Substitutions in a nanobody against a Paenibacillus GerMN domain-containing protein

The starting design is a 120-residue nanobody that sits on its target, a GerMN domain-containing protein from Paenibacillus, with all three CDR loops in contact. Structures and binding effects here are model predictions, and experiments might show otherwise.

Target sequence: MWKDEIILNKLEVSHGNIILDLHVPPTALLGSGGEQFAIEALKHTFFQFGEVSSIELLVDGEHKESLMGHIDLERPMIRNEDREH

Starting nanobody: QVQLQESGGGLVQAGGSLRLSCAASGSTSNIIYMGWYRQAPGKQRELLASIISGGLTIYADSVKDRFTISRDNAKNTVYLQINSLKPEDTAVYYCNSKRLNYRFLPEDYWGQGTQVTVSS

Co-folded model of the target and the binder:
């Protein structure tokens, strides 16, 4: 069984903030480890660029507490080294 | 899957210019950025420039005053304009794209490369 692909609805950049809007089909489910890994990989992908300061992740135009119900989404995502207690 | 095809390389005199092209085909709707790298013999592959799909351009300090990355959205093509070429710019130039797969993981795709040779 092939899995439906996620869709990149929109990727925008404004003042160092990435706005990444995704469509997540019901068949694109990940476990909590997979979801966490995907979030960290997205952060690594964009934060390698010094010009990028934050990432806003949307699902079909809306802010969600998680992509799939496993891992709480930061709003916005920031570099790990920029996070203070 | 994404296929990347570079073109525009060749032999050029020092001080000259070339425009490299990278055409993307296949599952291109989920591409989050594309970039250009180069690798000279015996050296590590180095990032030159990237363009994030929202339009942000990013350059390595070593080339930011001579190289320009741009994108033609209608053709799914990125370009690298390389000016004031020097013999040390001789290398294979690779196009790269990063695409979100069905598990939200960024995947790298690479072209086969195009040779740029700068004669003195």
């Amino acid at each position: 069984m092939w899995k439906d692909e996620i869709i990149l609805n929109k990727l925008e950049v404004s003042h160092g903030n990435i706005i990444l809007d995704l469509h997540v089909p019901p068949t694109a489910l990940l476990g909590s480890g997979g979801e966490q890994f995907a979030i960290e990989a997205l952060k690594h992908t964009f934060f390698q660029f010094g010009e990028v300061s934050s990432i806003e992740l949307l699902v079909d135009g809306e802010h969600k507490e998680s992509l799939m119900g496993h891992i709480d989404l930061e709003r916005p995502m920031i570099r790990n080294e920029d996070r203070e207690h | 899957q994404v296929q990347l095809q570079e073109s525009g390389g060749g032999l050029v005199q020092a001080g000259g210019s070339l425009r490299l092209s990278c055409a993307a085909s296949g599952s291109t709707s989920n591409i989050i950025y594309m970039g250009w790298y180069r690798q000279a013999p015996g050296k590590q592959r180095e990032l030159l420039a990237s363009i994030i799909s929202g339009g942000l351009t990013i350059y390595a300090d070593s080339v930011k005053d001579r190289f320009t990355i741009s994108r033609d959205n209608a053709k799914n093509t990125v370009y690298l304009q390389i000016n004031s070429l020097k013999p040390e710019d001789t290398a294979v130039y690779y196009c790269n794209s990063k695409r979100l797969n069905y598990r939200f993981l960024p995947e790298d795709y690479w072209g086969q490369g195009t040779q740029v040779t700068v004669s003195s």

Numbering runs sequentially along each chain, without an antibody scheme. In CDR1, N30 hydrogen-bonds to the backbone of target I6 and L8, while I32 meets target L11 and F46. Binder Y33, S50, I52 and I58 gather around target F49. In CDR3, R99 forms a salt bridge with target E5, and L100, F104 and L105 cover a hydrophobic patch that includes target F37, A38 and L42. All substitutions are in the binder, and each variant is built on and compared with the incumbent, the best design so far.

1. Is L100G+F104W predicted to make the nanobody a weaker binder? Yes, far weaker. In the incumbent, L100 rests on target L42, and F104 on target I6, L22, A38 and M68. The variant cannot be placed reliably. Glycine strips away a hydrophobic side chain and tryptophan may crowd the patch, but their effects cannot be separated.

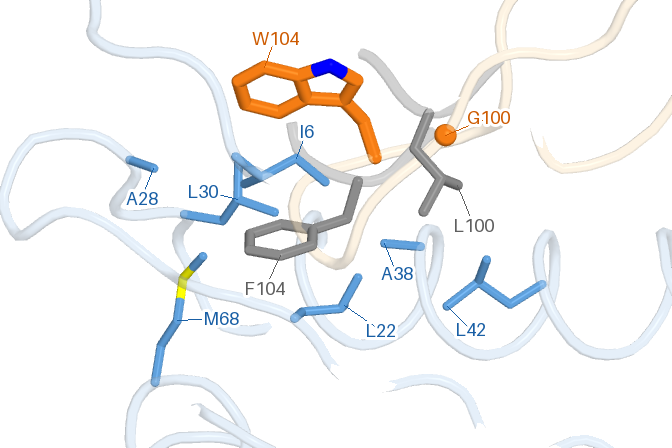
L100G+F104W overlaid on the earlier pose near target I6, L22, L42 and M68, with old side chains gray, new ones orange and target residues blue, as in every close-up. These views use one predicted model apiece and draw its polar contacts as dashes; the description keeps to bonds found in a majority of the models.

2. Does L100F hurt or help predicted binding? It hurts. The leucine lies against L42 on a target helix, and with phenylalanine the model finds no dependable binding mode. Both are hydrophobic, so the rigid ring's size or shape is the likely problem.

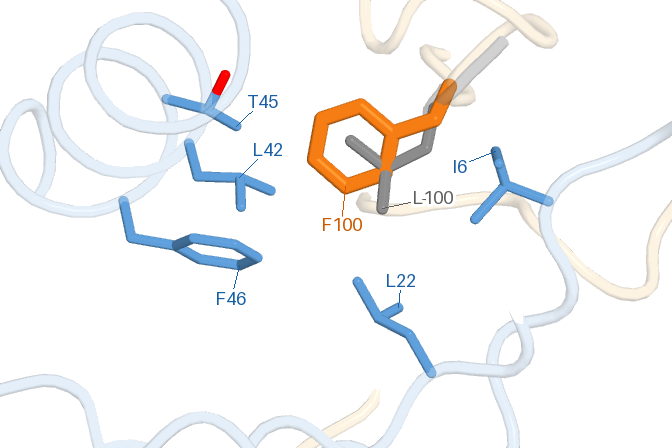
L100F beside target L22, L42, T45 and F46.

3. Should N30R+G54R go into an affinity-maturation round? No; it is predicted to undermine binding severely. N30 bonds to the backbone of target I6 and L8, and G54 in CDR2 grazes target L11, E12 and V13. With both arginines, the pose becomes uncertain. Either could be too long for such close quarters.

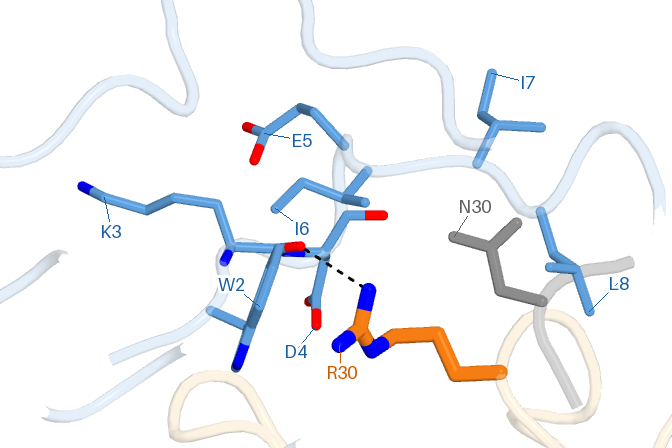
N30R beside target E5, I6, I7 and L8.

4. Would L100P leave a weaker binder? Yes, much weaker in the prediction. No trustworthy complex emerges. Proline has less reach toward target L42 than leucine and constrains the backbone, so it may both lose packing and distort CDR3.

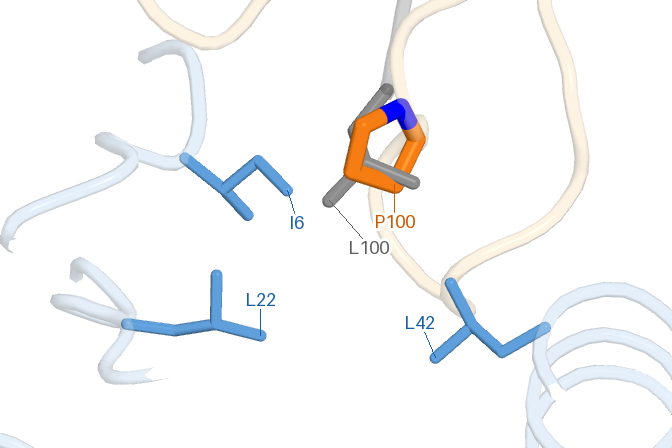
L100P overlaid on the earlier pose near target I6, L22 and L42.

5. Does S29V+N101K help or hinder? It hinders predicted binding. S29 in CDR1 only brushes target L8, as N101 in CDR3 does target I6, yet the variant has no settled pose. Such light contacts do not explain the loss, and neither substitution is tested alone.

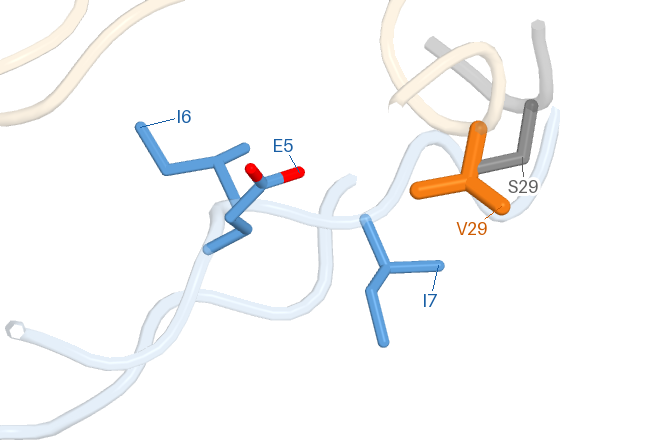
S29V beside target E5, I6 and I7.

6. Does G54A belong in a maturation round? Yes; it seems to boost modelled binding, and the variant becomes the incumbent. Where glycine only skims the target strand, alanine packs against its E12 and V13, probably filling a small gap with its methyl group. Binder L56, I58 and L100 also pick up target F49, Q48 and L22 respectively, while I52 loses target I18.

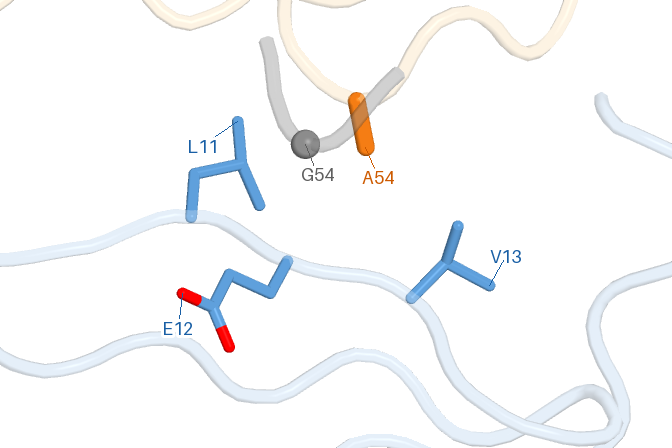
G54A beside target L11, E12 and V13.

7. Does L100I weaken the binder? No, predicted binding is about equivalent, and the incumbent stays. Leucine now packs on target L22, whereas isoleucine reaches target I6, L20, L22 and L42. The wider contact brings no clear gain, but suggests that a branched aliphatic side chain of this size suits the site.

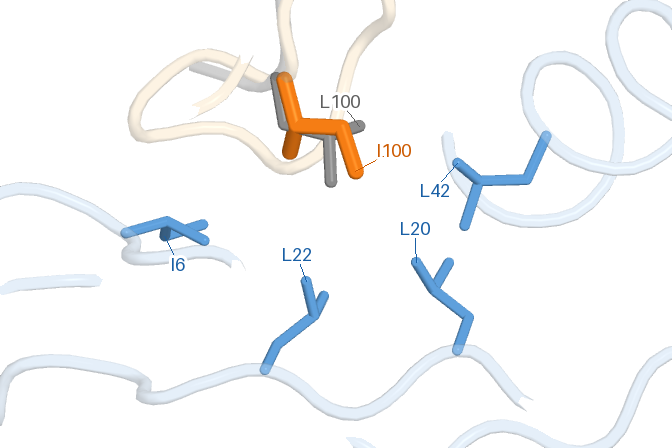
L100I beside target I6, L20, L22 and L42.

8. Does I52L hurt or help this incumbent? It hurts predicted binding. In CDR2, leucine keeps isoleucine's contacts with target F46 and F49 and adds target L11, while binder F104 gains target L30 and A38. The contacts do not account for the decline.

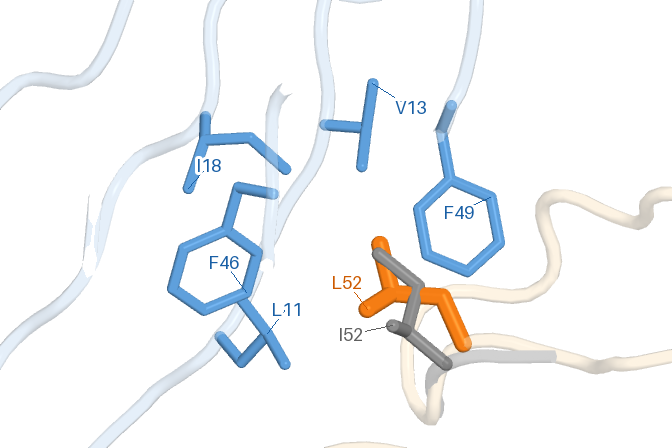
I52L beside target L11, F46 and F49.

9. Should N30I be taken into maturation? No; it is expected to undermine binding badly. The model can no longer position the nanobody with confidence. Asparagine's amide can hydrogen-bond to the backbone of target I6 and L8, and isoleucine's side chain cannot. Together with the N30R+G54R result, this suggests that a compact polar group matters here.

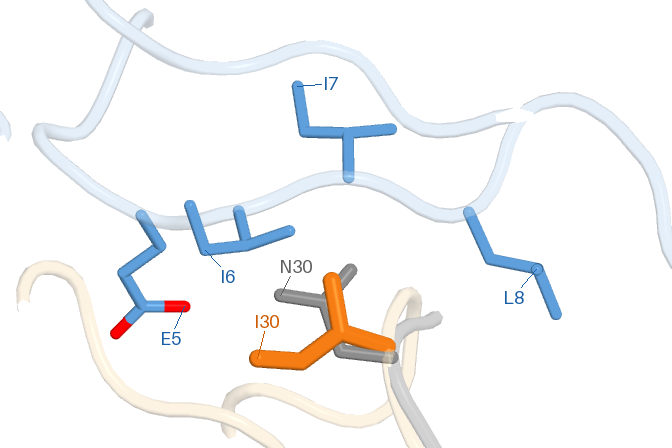
N30I beside target I6, I7 and L8.

10. Is S53M+Y102W a weaker binder? No, just equivalent in the prediction, and it is not adopted. In CDR2, methionine barely reaches target L11, like serine before it. In CDR3, tryptophan trades tyrosine's glancing contacts with target D4, I6, A28 and L30 for packing on target K3. Binder Y33 and L100 lose target T45 and L22, so gains and losses may cancel.

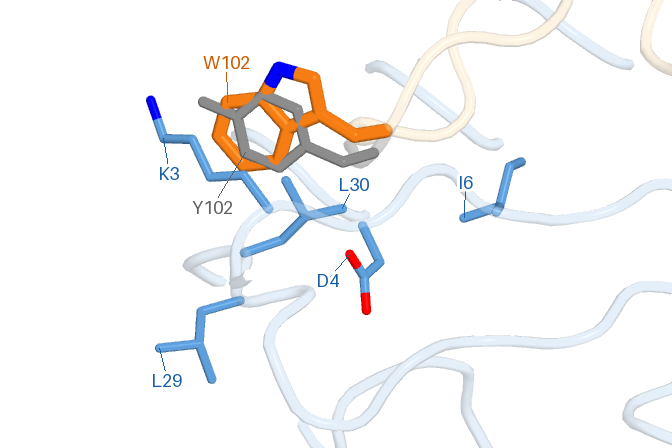
Y102W beside target K3, D4, I6 and L30.

11. Does Y102F hurt or help? Neither, by the prediction, so the incumbent stands. Phenylalanine still brushes target I6 and A28, though no longer D4 or L30. The tyrosine hydroxyl apparently contributes little at this edge of the interface.

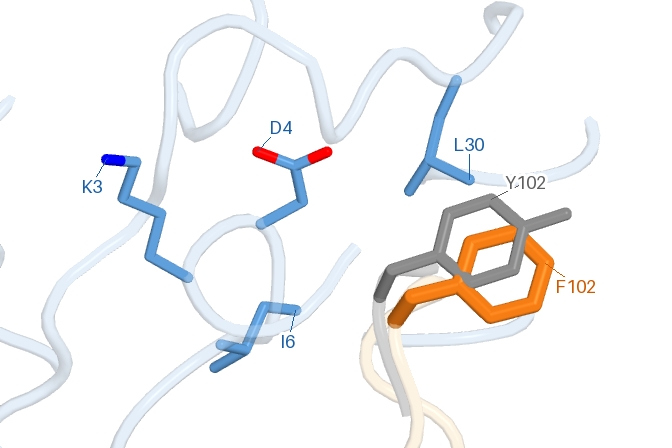
Y102F beside target K3, D4, I6 and L30.

12. Is T57A worth including in maturation? No; it seems to reduce modelled binding. Threonine and alanine both make only faint contact with target F49 and E51. Elsewhere, binder P106 loses target A41, while L56 and F104 gain target E51 and A38. These shifts offer no clear explanation; threonine may help hold CDR2 in shape.

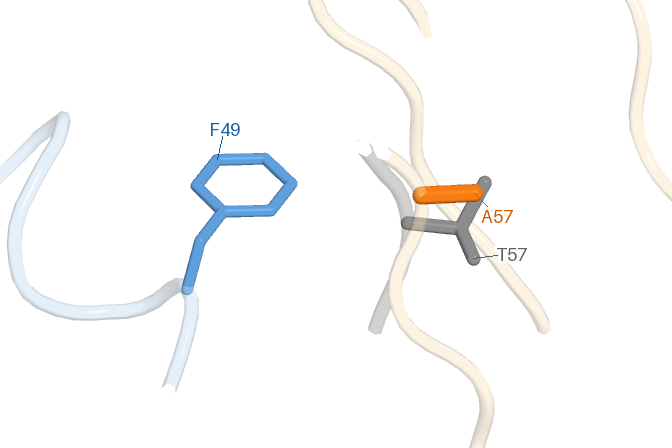
T57A beside target F49.

13. Does L56V+I58R make a weaker binder? No, a stronger one in the prediction, and it becomes the incumbent. In CDR2, valine keeps leucine's contacts with target V13 and F49 and adds target E51. Arginine preserves isoleucine's packing on target Q48 and F49 and adds a hydrogen bond to the Q48 backbone. Its long stem and polar tip plausibly suit this helix end, but the credit belongs to the pair.

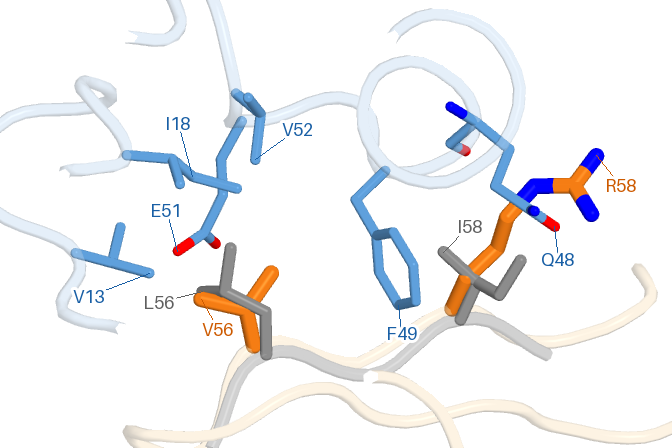
L56V+I58R beside target V13, Q48, F49 and E51.

14. Does S50Y help or harm? It harms predicted binding greatly. The small serine in CDR2 lies directly against target F49, and with tyrosine there is no credible pose. The likeliest reading is that a large ring takes up space that F49 needs.

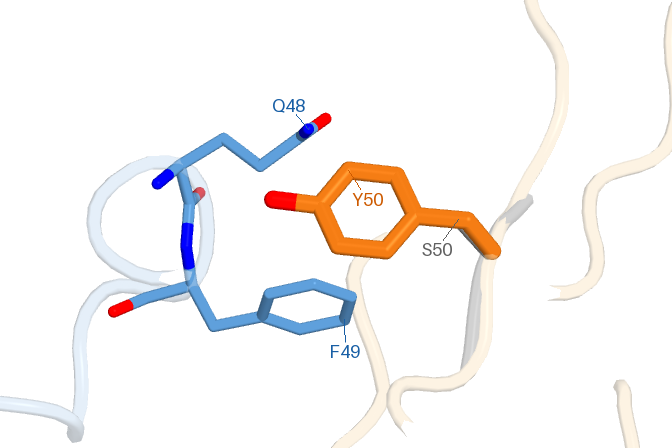
S50Y overlaid on the earlier pose near target Q48 and F49.

15. Should R58D go into the maturation round? No; computed binding falls sharply, and the model cannot settle on a complex. Aspartate lacks both the reach of arginine across target Q48 and F49 and its ability to donate a hydrogen bond to the Q48 backbone. Its negative charge may also be unwelcome near target E51.

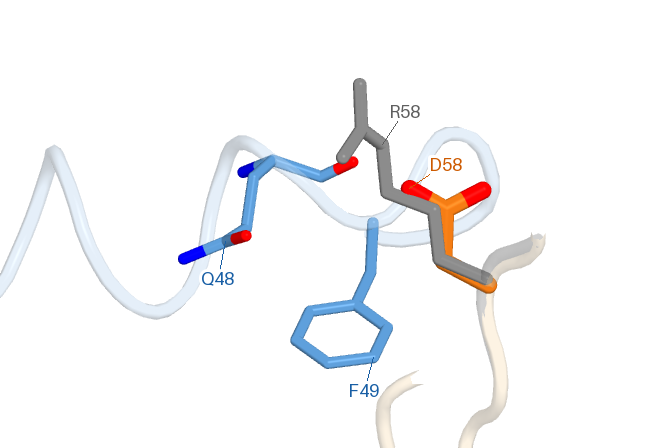
R58D overlaid on the earlier pose near target Q48 and F49.

16. With V56 and R58 in place, does I52L weaken the binder? No, predicted binding is stronger, and the variant becomes the incumbent. Leucine touches target F46 and F49 just as isoleucine does, and binder I32 loses target F46, so the contacts do not explain the gain. The same substitution hurts in variant 8, which suggests that its fit depends on its CDR2 neighbours.

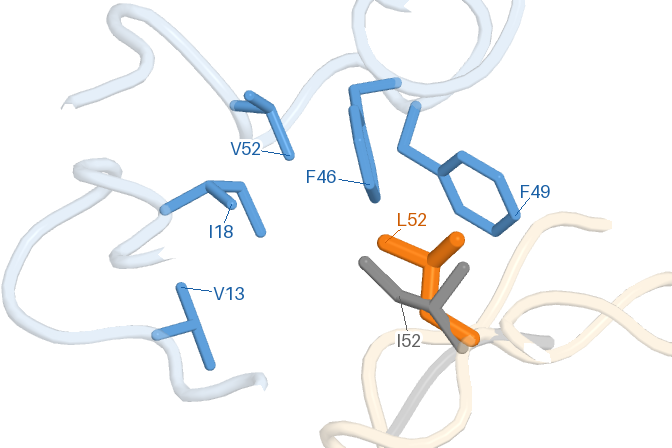
I52L beside target I18, F46 and F49.

17. Does L52V hurt or help? It hurts predicted binding by a wide margin. Valine still meets target F46 and F49, and binder I32 regains target F46. With the same partners at position 52, the inference is that valine, one carbon smaller, fills the space less well.

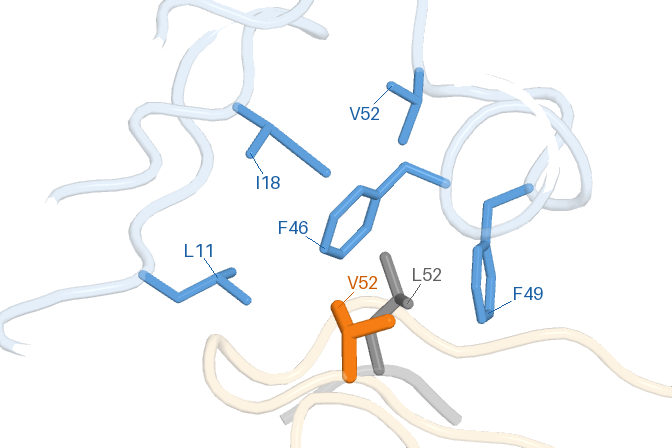
L52V beside target I18, F46 and F49.

18. Should S53R+L100V go into maturation? No; it is predicted to undermine binding heavily. In the incumbent, S53 lightly touches target L11, and L100 does the same to target L22 and L42. The variant has no reliable placement. Arginine may be awkward beside hydrophobic L11, or valine too short for its site, and the pairing leaves this open.

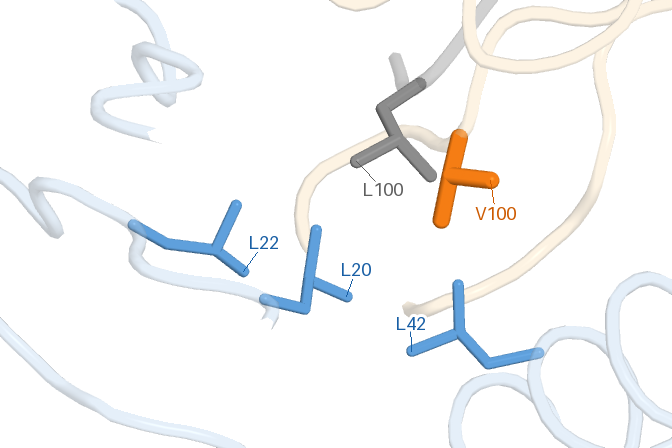
L100V overlaid on the earlier pose near target L20, L22 and L42.

The best design overall is variant 16, which carries I52L+G54A+L56V+I58R, all in CDR2. It is predicted to bind far better than the starting design, with moderate confidence in its interface.

Final nanobody: QVQLQESGGGLVQAGGSLRLSCAASGSTSNIIYMGWYRQAPGKQRELLASILSAGVTRYADSVKDRFTISRDNAKNTVYLQINSLKPEDTAVYYCNSKRLNYRFLPEDYWGQGTQVTVSS

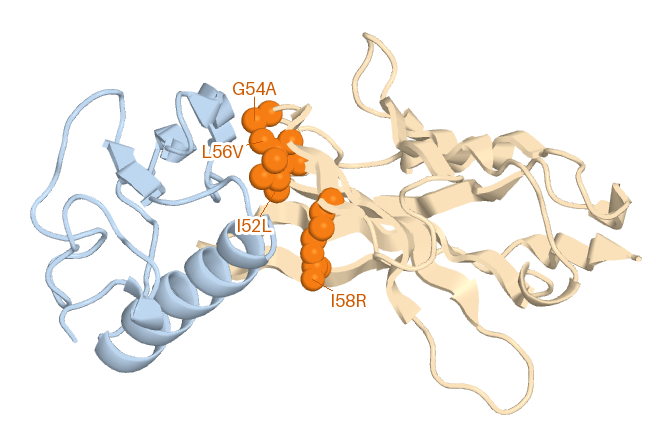
The whole final complex, with the target pale blue, the binder pale orange and side chains that differ from the start as orange spheres.

Against this target, the predictions favor a close fit around its F49. In the binder, that means a small residue at 50 and, alongside V56 and R58, leucine at 52 against target F46 and F49. Alanine suits position 54 against the target's L11 to V13 strand. V56 and R58 are favored as a pair, with arginine hydrogen-bonding to target Q48, and threonine is preferred over alanine at 57.

Elsewhere, the predictions favor keeping N30 for its bonds to the target backbone, and leucine or isoleucine at 100. The binder's R99 salt bridge to target E5 and the hydrophobic contacts of F104 and L105 persist from start to finish, though none is tested alone. Position 102 accepts the other aromatics tried. The substitutions to avoid are tyrosine at 50, valine at 52, aspartate at 58, isoleucine at 30, and phenylalanine or proline at 100.